A protein surface crowded with charges is awkward to bind, because every charged group that a partner covers gives up water and needs something in return. The site on this target, a Toprim domain-containing protein from Candidatus Aenigmatarchaeota archaeon, mixed acidic and basic side chains with a few hydrophobic ones. The binder was a nanobody of 118 residues.

Target sequence: MDKEMEAFLELKNLVEKMNVEISCVLVEGRKDKEALQKIGYKGKIVYANELRKAKGKIVILTDFDEEGKEIAKRIIRILGERNVDMFFRNEIGKILKSIGRNDIQAISNLCKKYEKFL

Starting nanobody: QVQLVESGGGLVQPGGSLRLSCAASGFNLKDYKMNWYRQVPGQGLEWVTSITSFDIIIYADSVKGRFTVSRDNPKSTVSLQMNSLKPEDTGVYYCMARNRDEDNYDHWGQGTQVTVSS

Predicted complex (target, then binder):
């Protein structure tokens, strides 16, 4: 099994746990929302420009490069650390890193490549 | 069509200040994350700062406390005030506009040279 297929399957399994365990995912834009929905996330998605709508246990999905990490840190301070789940963000970052990626768009690329297994 | 034109670069002594400007046209500035990157010879592009469409401002650690980014949506400009300049700040500074709702989401200016030298 190649590395990208392993990452794809790990992402699918992780997102299935997110569907049970978290209240919403906060993303920067529409392309991020589409990627999450394509890999199987079925819960609430909130855009960062409307972060006040994010309630309950929140996962922040900005990119995993330096800039995206700084955006996430700033959003955590606004929302409060108690309201943000870092486990799923960190696990997604590790999976993407295993295939040399640090961006949410990588999820869309994997979904396109492995469309028949969705 | 989207165009970004940087200006305000030049030669400055260590400890000095410069103010860069990015003139934007062909889009509504308020809908975009605006970014500054710099190219140091022999290195890749380095992220410097971003101001999101919801006015969260973030800086790379290397420039925190010395650089200030701002935008003027009515004038369609983004500014980068650079204080306490060091030789390691030397490079070509690029303005970049990103909208993650678009398929072709990154738009780059041509760059402006900043040289910090005695």
């Amino acid at each position: 099994m190649d590395k990208e297929m392993e990452a794809f399957l790990e992402l699918k399994n992780l997102v299935e746990k997110m569907n049970v365990e978290i209240s919403c995912v906060l993303v920067e834009g529409r392309k991020d929302k589409e990627a999450l929905q394509k890999i199987g996330y079925k819960g609430k998605i909130v855009y960062a420009n409307e972060l006040r709508k994010a309630k309950g246990k929140i996962v922040i999905l900005t990119d995993f490069d330096e800039e995206g990490k700084e955006i996430a840190k700033r959003i955590i301070r606004i929302l409060g650390e108690r309201n943000v789940d870092m486990f799923f963000r960190n696990e997604i970052g590790k999976i993407l890193k295993s295939i040399g990626r640090n961006d949410i768009q990588a999820i869309s690329n994997l979904c396109k490549k492995y469309e028949k297994f969705l | 069509q989207v165009q970004l034109v940087e200006s305000g670069g030049g030669l400055v002594q260590p400890g000095g200040s410069l103010r860069l400007s990015c003139a934007a046209s062909g889009f509504n500035l308020k809908d975009y994350k605006m970014n500054w990157y710099r190219q140091v010879p022999g290195q890749g592009l380095e992220w410097v700062t971003s101001i999101t469409s919801f006015d969260i401002i973030i800086y790379a650690d290397s420039v925190k406390g010395r650089f200030t980014v701002s935008r003027d949506n009515p004038k369609s400009t983004v500014s980068l005030q650079m204080n306490s300049l060091k030789p390691e700040d030397t490079g070509v500074y690029y303005c970049m506009a990103r909208n993650r709702d678009e398929d072709n989401y990154d738009h780059w200016g041509q760059g402006t040279q900043v040289t910090v030298s005695s």

Every structure and outcome here reflects a computational view of the interface, and none was measured in a laboratory. Residues are numbered sequentially along each chain, without an antibody numbering scheme. Each round mutated the incumbent, the best nanobody so far.

## Round 1: Tyr59, Arg98 and Asp101

Tyr59→Val, Arg98→Lys and Asp101→Ser came together. Tyr59 had grazed target Glu70, while in CDR3 Arg98 had formed a salt bridge with target Glu67 and Asp101 had packed against and hydrogen-bonded to target Arg30. Predicted affinity stood far below that of the incumbent. Ser101 kept the hydrogen bonds without the packing, and the salt bridges from binder positions 98 and 64 disappeared. No single mutation could be blamed.

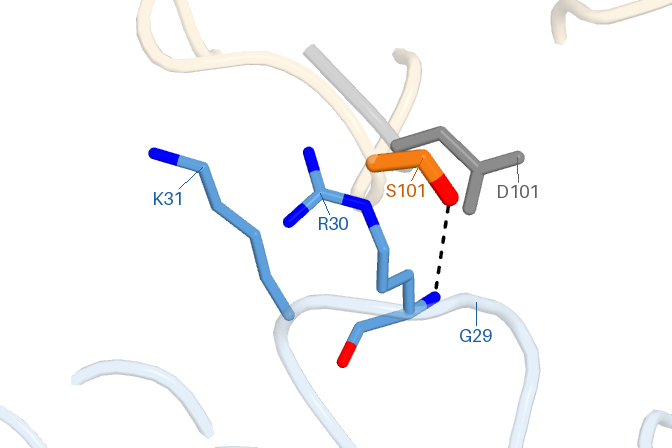
Asp101→Ser beside target Gly29, Arg30 and Lys31, with the old side chain gray, the new one orange and target residues blue. The close-ups each come from a single predicted structure, whose polar contacts are dashed; the text goes by what most predictions agree on, which may be fewer bonds.

## Round 2: Ile58

Ile58→Val shortened a CDR2 side chain lying against target Glu67, Glu70 and Ile71. Given this mutation, the nanobody was expected to bind better, and it became the incumbent. Val58 kept Glu70 and Ile71, while binder Ser50 gained packing and a hydrogen bond with Glu67, and binder Asp61 a backbone hydrogen bond with target Glu66. The smaller residue probably let its neighbours settle closer to the helix.

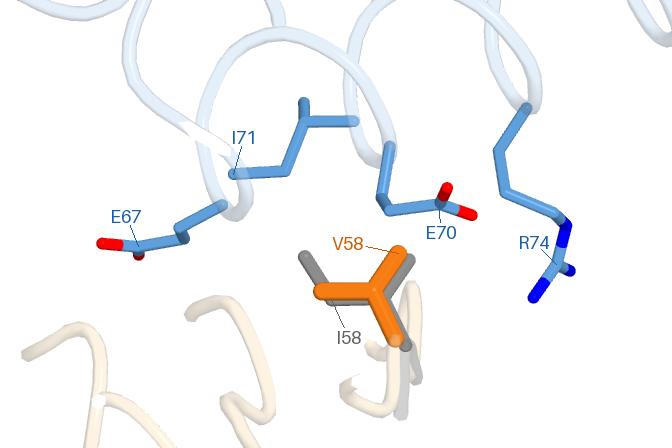
Ile58→Val among target Glu67, Glu70, Ile71 and Arg74.

## Round 3: Asp101

Asp101→Gly removed the side chain resting on target Arg30. Afterwards, computed affinity was lower. Gly101 scarcely reached Arg30, and target Lys31 lost its bonds to binder Arg100 and Asp103. Glycine may have loosened the loop while offering no replacement contact.

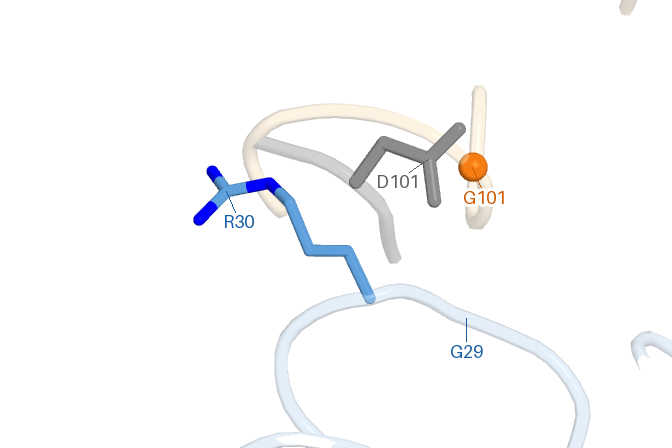
Asp101→Gly beside target Gly29 and Arg30.

## Round 4: Ser50, Arg100 and Asp103

This round combined Ser50→Met, Arg100→Lys and Asp103→Gln. Ser50 had hydrogen-bonded to target Glu67, Arg100 had paired with target Asp32 and Asp63, and binder Asp103 with target Lys31. In the prediction, the variant greatly underperformed the incumbent. It could not be placed reliably on the target, so no contacts explained the loss.

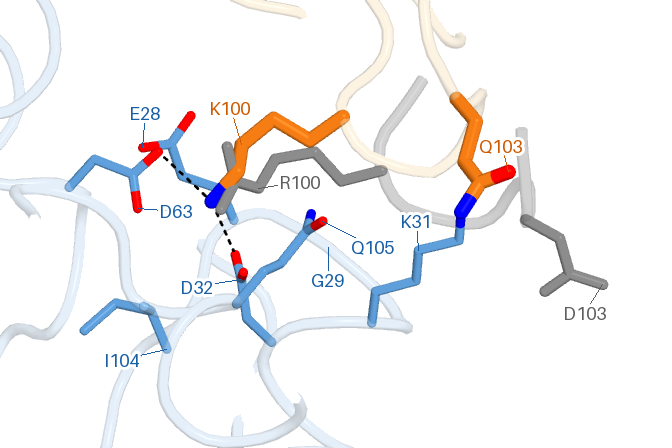
Arg100→Lys and Asp103→Gln near target Glu28, Lys31, Asp32 and Asp63.

## Round 5: Ser50 and Arg100

Ser50→Lys and Arg100→His changed the partner of target Glu67 and that of target Asp32 and Asp63, respectively. With both applied, predicted binding went down sharply. No dependable binding geometry emerged, and this round alone could not separate the two effects.

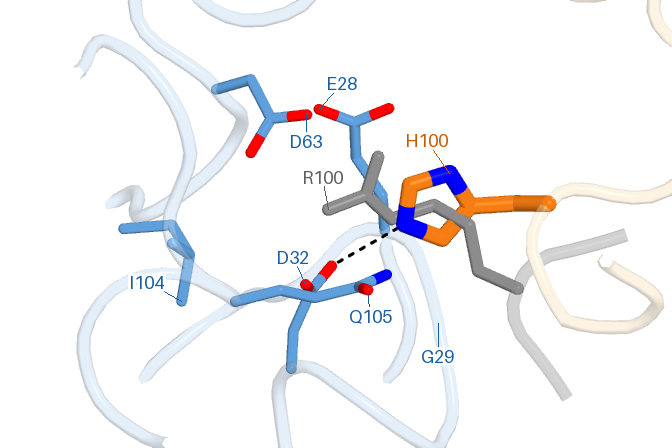
Arg100→His near target Glu28, Asp32 and Asp63.

## Round 6: Arg100 and Asp101

Arg100→Ser and Asp101→Glu altered neighbours, the first touching target Glu28, Lys31, Asp32 and Asp63, the second target Arg30. The target was expected to find this nanobody a looser partner. Glu101 still held Arg30, but Ser100 touched only target Gly29. Serine was probably too short to reach the acidic cluster, though the glutamate may also have contributed.

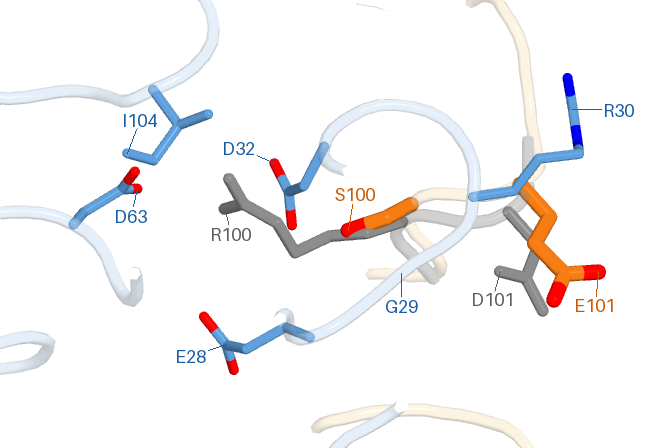
Arg100→Ser and Asp101→Glu with target Gly29, Arg30, Asp32 and Asp63.

## Round 7: Ser50

Ser50→Arg put a long cation where a small hydroxyl had met target Glu67. Modelled affinity stood far below the incumbent's. Arg50 formed salt bridges with target Glu28, Asp63, Asp65 and Glu67, but the nanobody shifted, and its framework Trp47 came off target Glu66 and Glu70. Making room for arginine apparently cost more than the new charge pairs repaid.

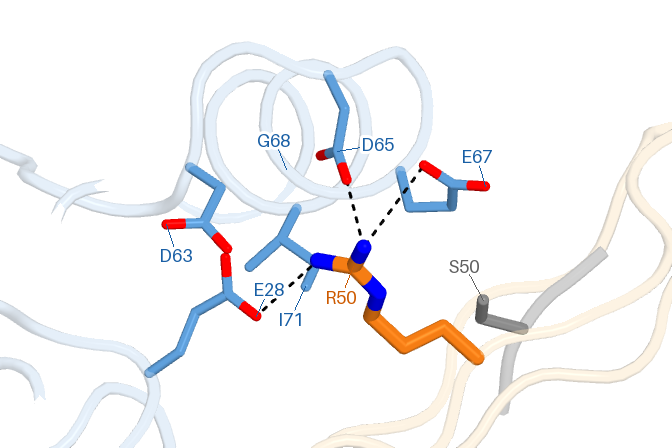
Ser50→Arg among target Glu28, Asp63, Asp65 and Glu67.

## Round 8: Lys33

Lys33→Ser removed a CDR1 charge paired with target Glu28 and Glu67. So changed, the nanobody was predicted to bind about as well, and the incumbent stayed. Ser33 made no lasting contact, but binder Thr52 and Phe54 now packed against target Ile71. That packing may have offset the loss, or the salt bridges may have been worth little.

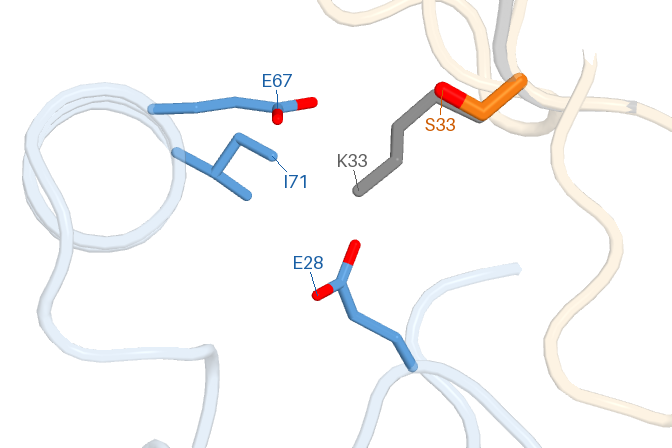
Lys33→Ser near target Glu28, Glu67 and Ile71.

## Round 9: Lys33 and Phe54

Lys33→His replaced the same lysine, and Phe54→Val removed a ring lying on target Ala48 and Asn49. After these mutations, predicted affinity was lower. His33 hydrogen-bonded to target Glu67, and Val54 reached only Asn49. Since the lysine had seemed dispensable, the lost ring was the likelier cause, although it was not tested alone.

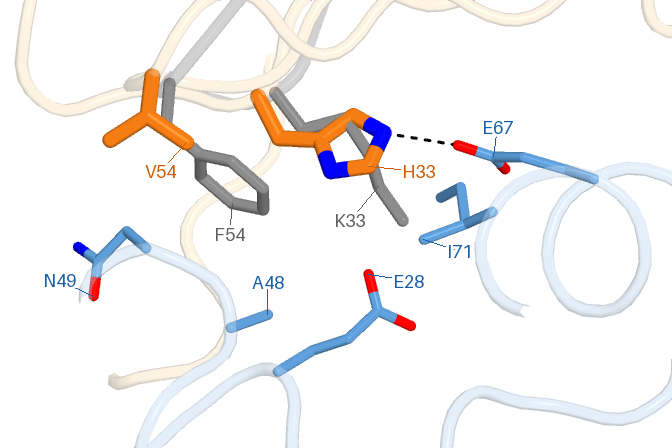
Lys33→His and Phe54→Val with target Glu28, Ala48, Asn49 and Glu67.

## Round 10: Ser50 and Ile56

Ser50→Tyr enlarged the residue facing target Glu67, and Ile56→Gly deleted a side chain packed against target Arg74. As modelled, the variant fell far short of the incumbent. Its placement was uncertain, leaving crowding at position 50 and lost packing at 56 as plausible guesses.

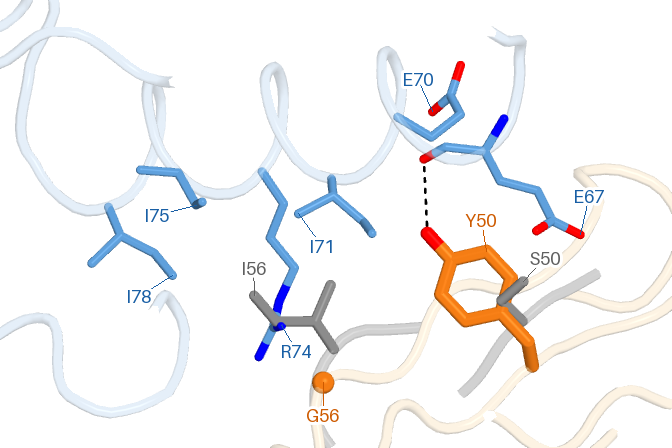
Ser50→Tyr and Ile56→Gly along target Glu67, Ile71, Arg74 and Ile78.

## Round 11: Ile57

Ile57→Phe changed a residue whose backbone hydrogen-bonded to target Arg74. With it applied, computed binding stayed essentially flat, and the mutation was not kept. Phe57 made the same bond, which presumably depended little on the side chain.

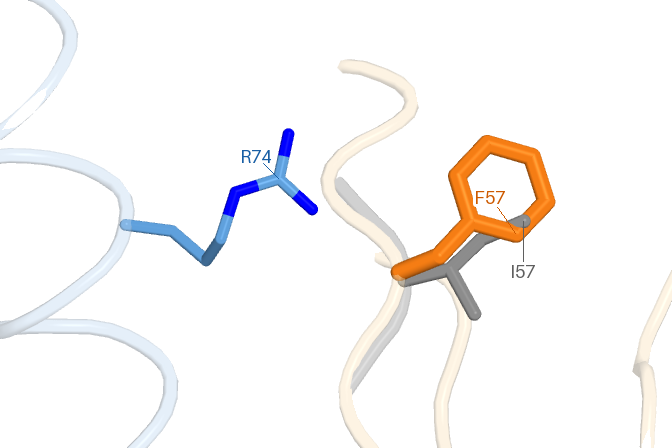
Ile57→Phe beside target Arg74.

## Round 12: Ser50

Ser50→Lys, on its own this time, replaced the hydroxyl bonded to target Glu67. The target was predicted to find the variant a much looser partner. No trustworthy complex emerged, but as with arginine, size probably outweighed complementary charge. This mutation alone could therefore have accounted for round 5.

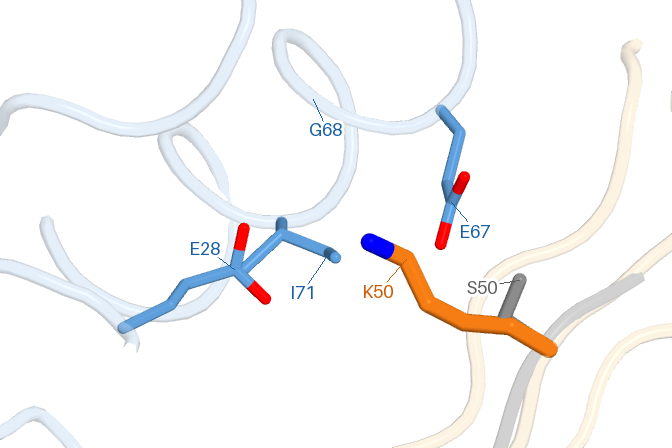
Ser50→Lys, laid onto the earlier design's pose, near target Glu28, Glu67, Gly68 and Ile71.

## Round 13: Lys33, Ile56 and Val58

Lys33→Tyr, Ile56→Glu and Val58→His came together. Lys33 had paired with target Glu28 and Glu67, while the two aliphatic residues had covered target Glu70, Ile71 and Arg74. Expected affinity stood far beneath the incumbent's. The nanobody had no clear position on the target. Polar groups may have suited this helical patch poorly, but no mutation was isolated.

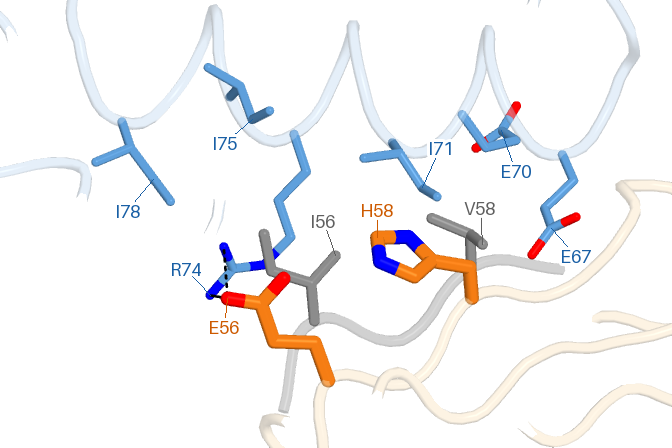
Val58→His and Ile56→Glu along target Glu70, Ile71, Arg74 and Ile75.

## Round 14: Lys33 and Glu102

Lys33→Ser again removed the partner of target Glu28 and Glu67, now with Glu102→Pro at a residue that had brushed target Arg30 and Lys31. Given both, the nanobody was predicted to bind far worse. Neither new residue held the target, and binder Arg100, Asp101 and Asp103 lost contacts with Arg30 or Lys31. Because Lys33→Ser alone had been neutral, proline probably did the damage by distorting CDR3.

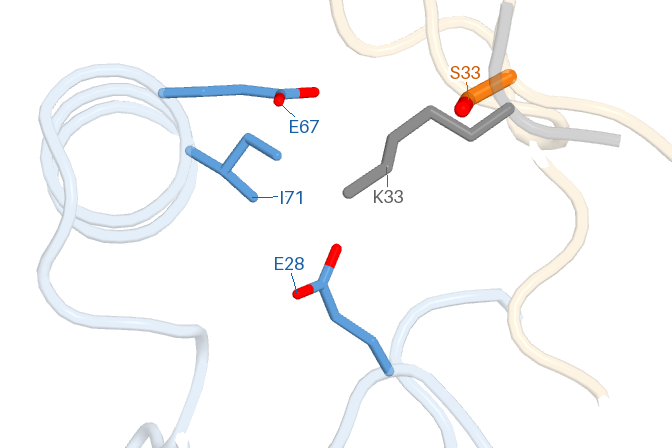
Lys33→Ser with target Glu28, Glu67 and Ile71.

## Round 15: Ser50, Tyr59 and Asp101

Ser50→Met, Tyr59→Gln and Asp101→Leu changed residues that had touched target Glu67, Glu70 (faintly) and Arg30, respectively. The variant's predicted binding trailed the incumbent's by a wide margin. Its contacts could not be established, though the result matched every other enlargement of Ser50.

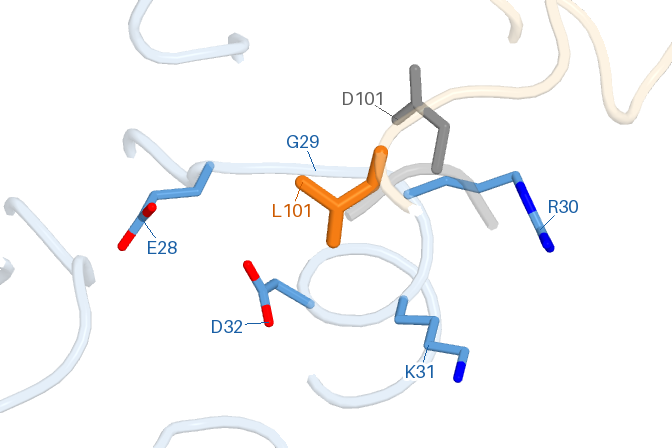
Asp101→Leu near target Gly29, Arg30 and Lys31.

## Round 16: Phe54 and Asp106

Phe54→Tyr added a hydroxyl to the ring on target Ala48 and Asn49, and Asp106→Tyr changed a CDR3 residue with no persistent target contact. With both applied, predicted binding went up, and both were carried forward. Tyr54 kept its packing and hydrogen-bonded to target Glu28, while binder Ile56 gained target Ile75. These contacts may explain the gain, though Tyr106, still off the target, could have acted indirectly.

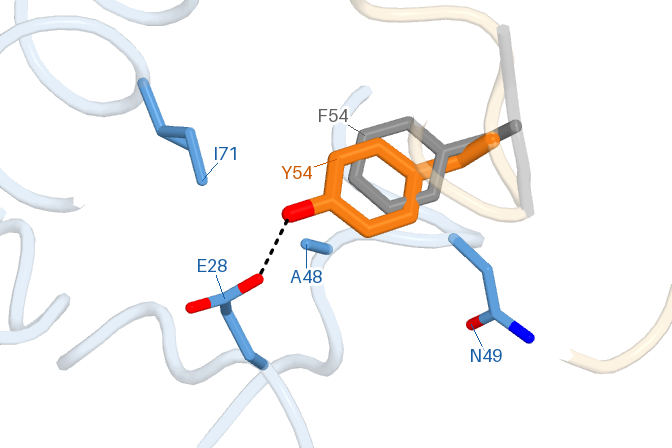
Phe54→Tyr beside target Glu28, Ala48 and Asn49.

## Round 17: Val58

Val58→Thr swapped a methyl for a hydroxyl against target Glu70 and Ile71. The target was expected to find this a far looser partner. Thr58 touched the same residues, but the backbone hydrogen bond from binder Ile57 to target Arg74 vanished. With shape nearly unchanged, the likely cost was burying a polar group against a nonpolar surface.

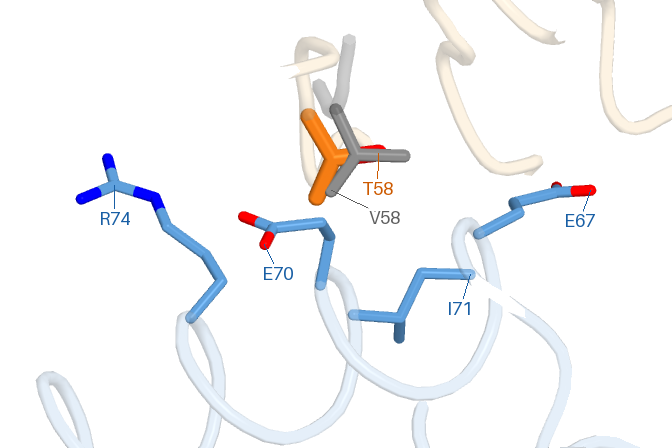
Val58→Thr among target Glu67, Glu70, Ile71 and Arg74.

## Round 18: Asp101

Asp101→Tyr put a ring in place of the acid that held target Arg30. Afterwards, computed affinity was about the same, and the incumbent remained. Tyr101 left Arg30 to lie against target Tyr47 and Asn49, and binder Asp103 lost its salt bridge to target Lys31. Unlike glycine, tyrosine seemed to repay what it gave up.

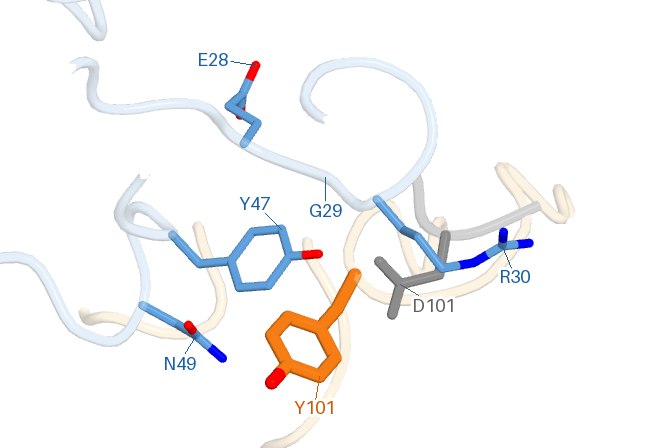
Asp101→Tyr with target Arg30, Tyr47 and Asn49.

## Round 19: Leu29, Ile56 and Arg100

This round combined Leu29→Phe, Ile56→Leu and Arg100→His. Leu29 had made no stable target contact, Ile56 had rested on target Arg74 and Ile75, and Arg100 had paired with target Glu28, Asp32 and Asp63. Predicted affinity stood above that of the incumbent, and all three were kept.

Phe29 stayed off the target, and Leu56 preserved the packing. His100 hydrogen-bonded to target Glu28 and Asp32 and, backbone to backbone, to target Arg30 and Lys31. Binder Arg98 and Asp101 gained salt bridges to target Asp63 and Arg30, respectively. The compact histidine may have let CDR3 fit more closely, but the credit could not be divided.

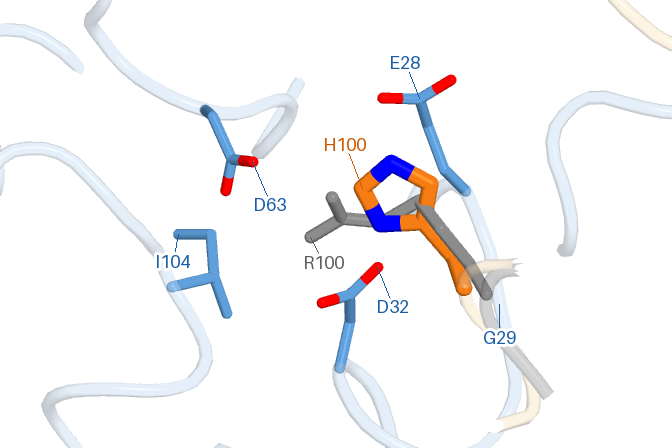
Arg100→His among target Glu28, Gly29, Asp32 and Asp63.

## What the target wanted

The best design carried Leu29→Phe, Phe54→Tyr, Ile56→Leu, Ile58→Val, Arg100→His and Asp106→Tyr. It was predicted to bind far better than the starting nanobody, through a confidently modelled interface.

Final nanobody: QVQLVESGGGLVQPGGSLRLSCAASGFNFKDYKMNWYRQVPGQGLEWVTSITSYDLIVYADSVKGRFTVSRDNPKSTVSLQMNSLKPEDTGVYYCMARNHDEDNYYHWGQGTQVTVSS

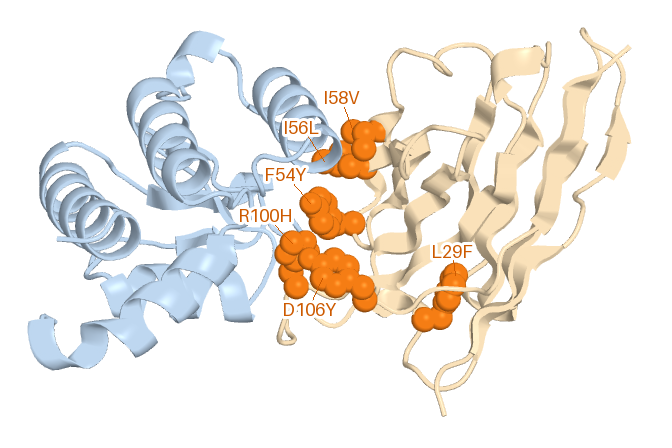
The whole final complex, with the target pale blue, the binder pale orange and side chains that differ from the start as orange spheres.

Along the target's helical face from Glu66 to Ile75, the predictions favored close packing from the binder: Trp47, a small serine at 50, an aliphatic residue at 56 and valine at 58, with Lys64 paired to target Glu70. They also favored an aromatic ring at binder position 54 over target Ala48 and Asn49. That packing persisted in the final complex, whereas the tyrosine's hydrogen bond did not.

Around target Glu28 to Asp32 and Asp63, they favored a polar CDR3. Binder Arg98 and Asp103 supplied complementary charges, position 100 offered a hydrogen-bonding side chain long enough to reach the acids, and position 101 accepted aspartate or tyrosine. Binder Glu102 and Asn104 added bonds to target Gln105.

The predictions disfavored bulk at binder position 50, even with an attractive charge, along with polarity at 58, glycine at 101 and probably proline at 102. On this highly charged site, they rewarded fit more consistently than added salt bridges.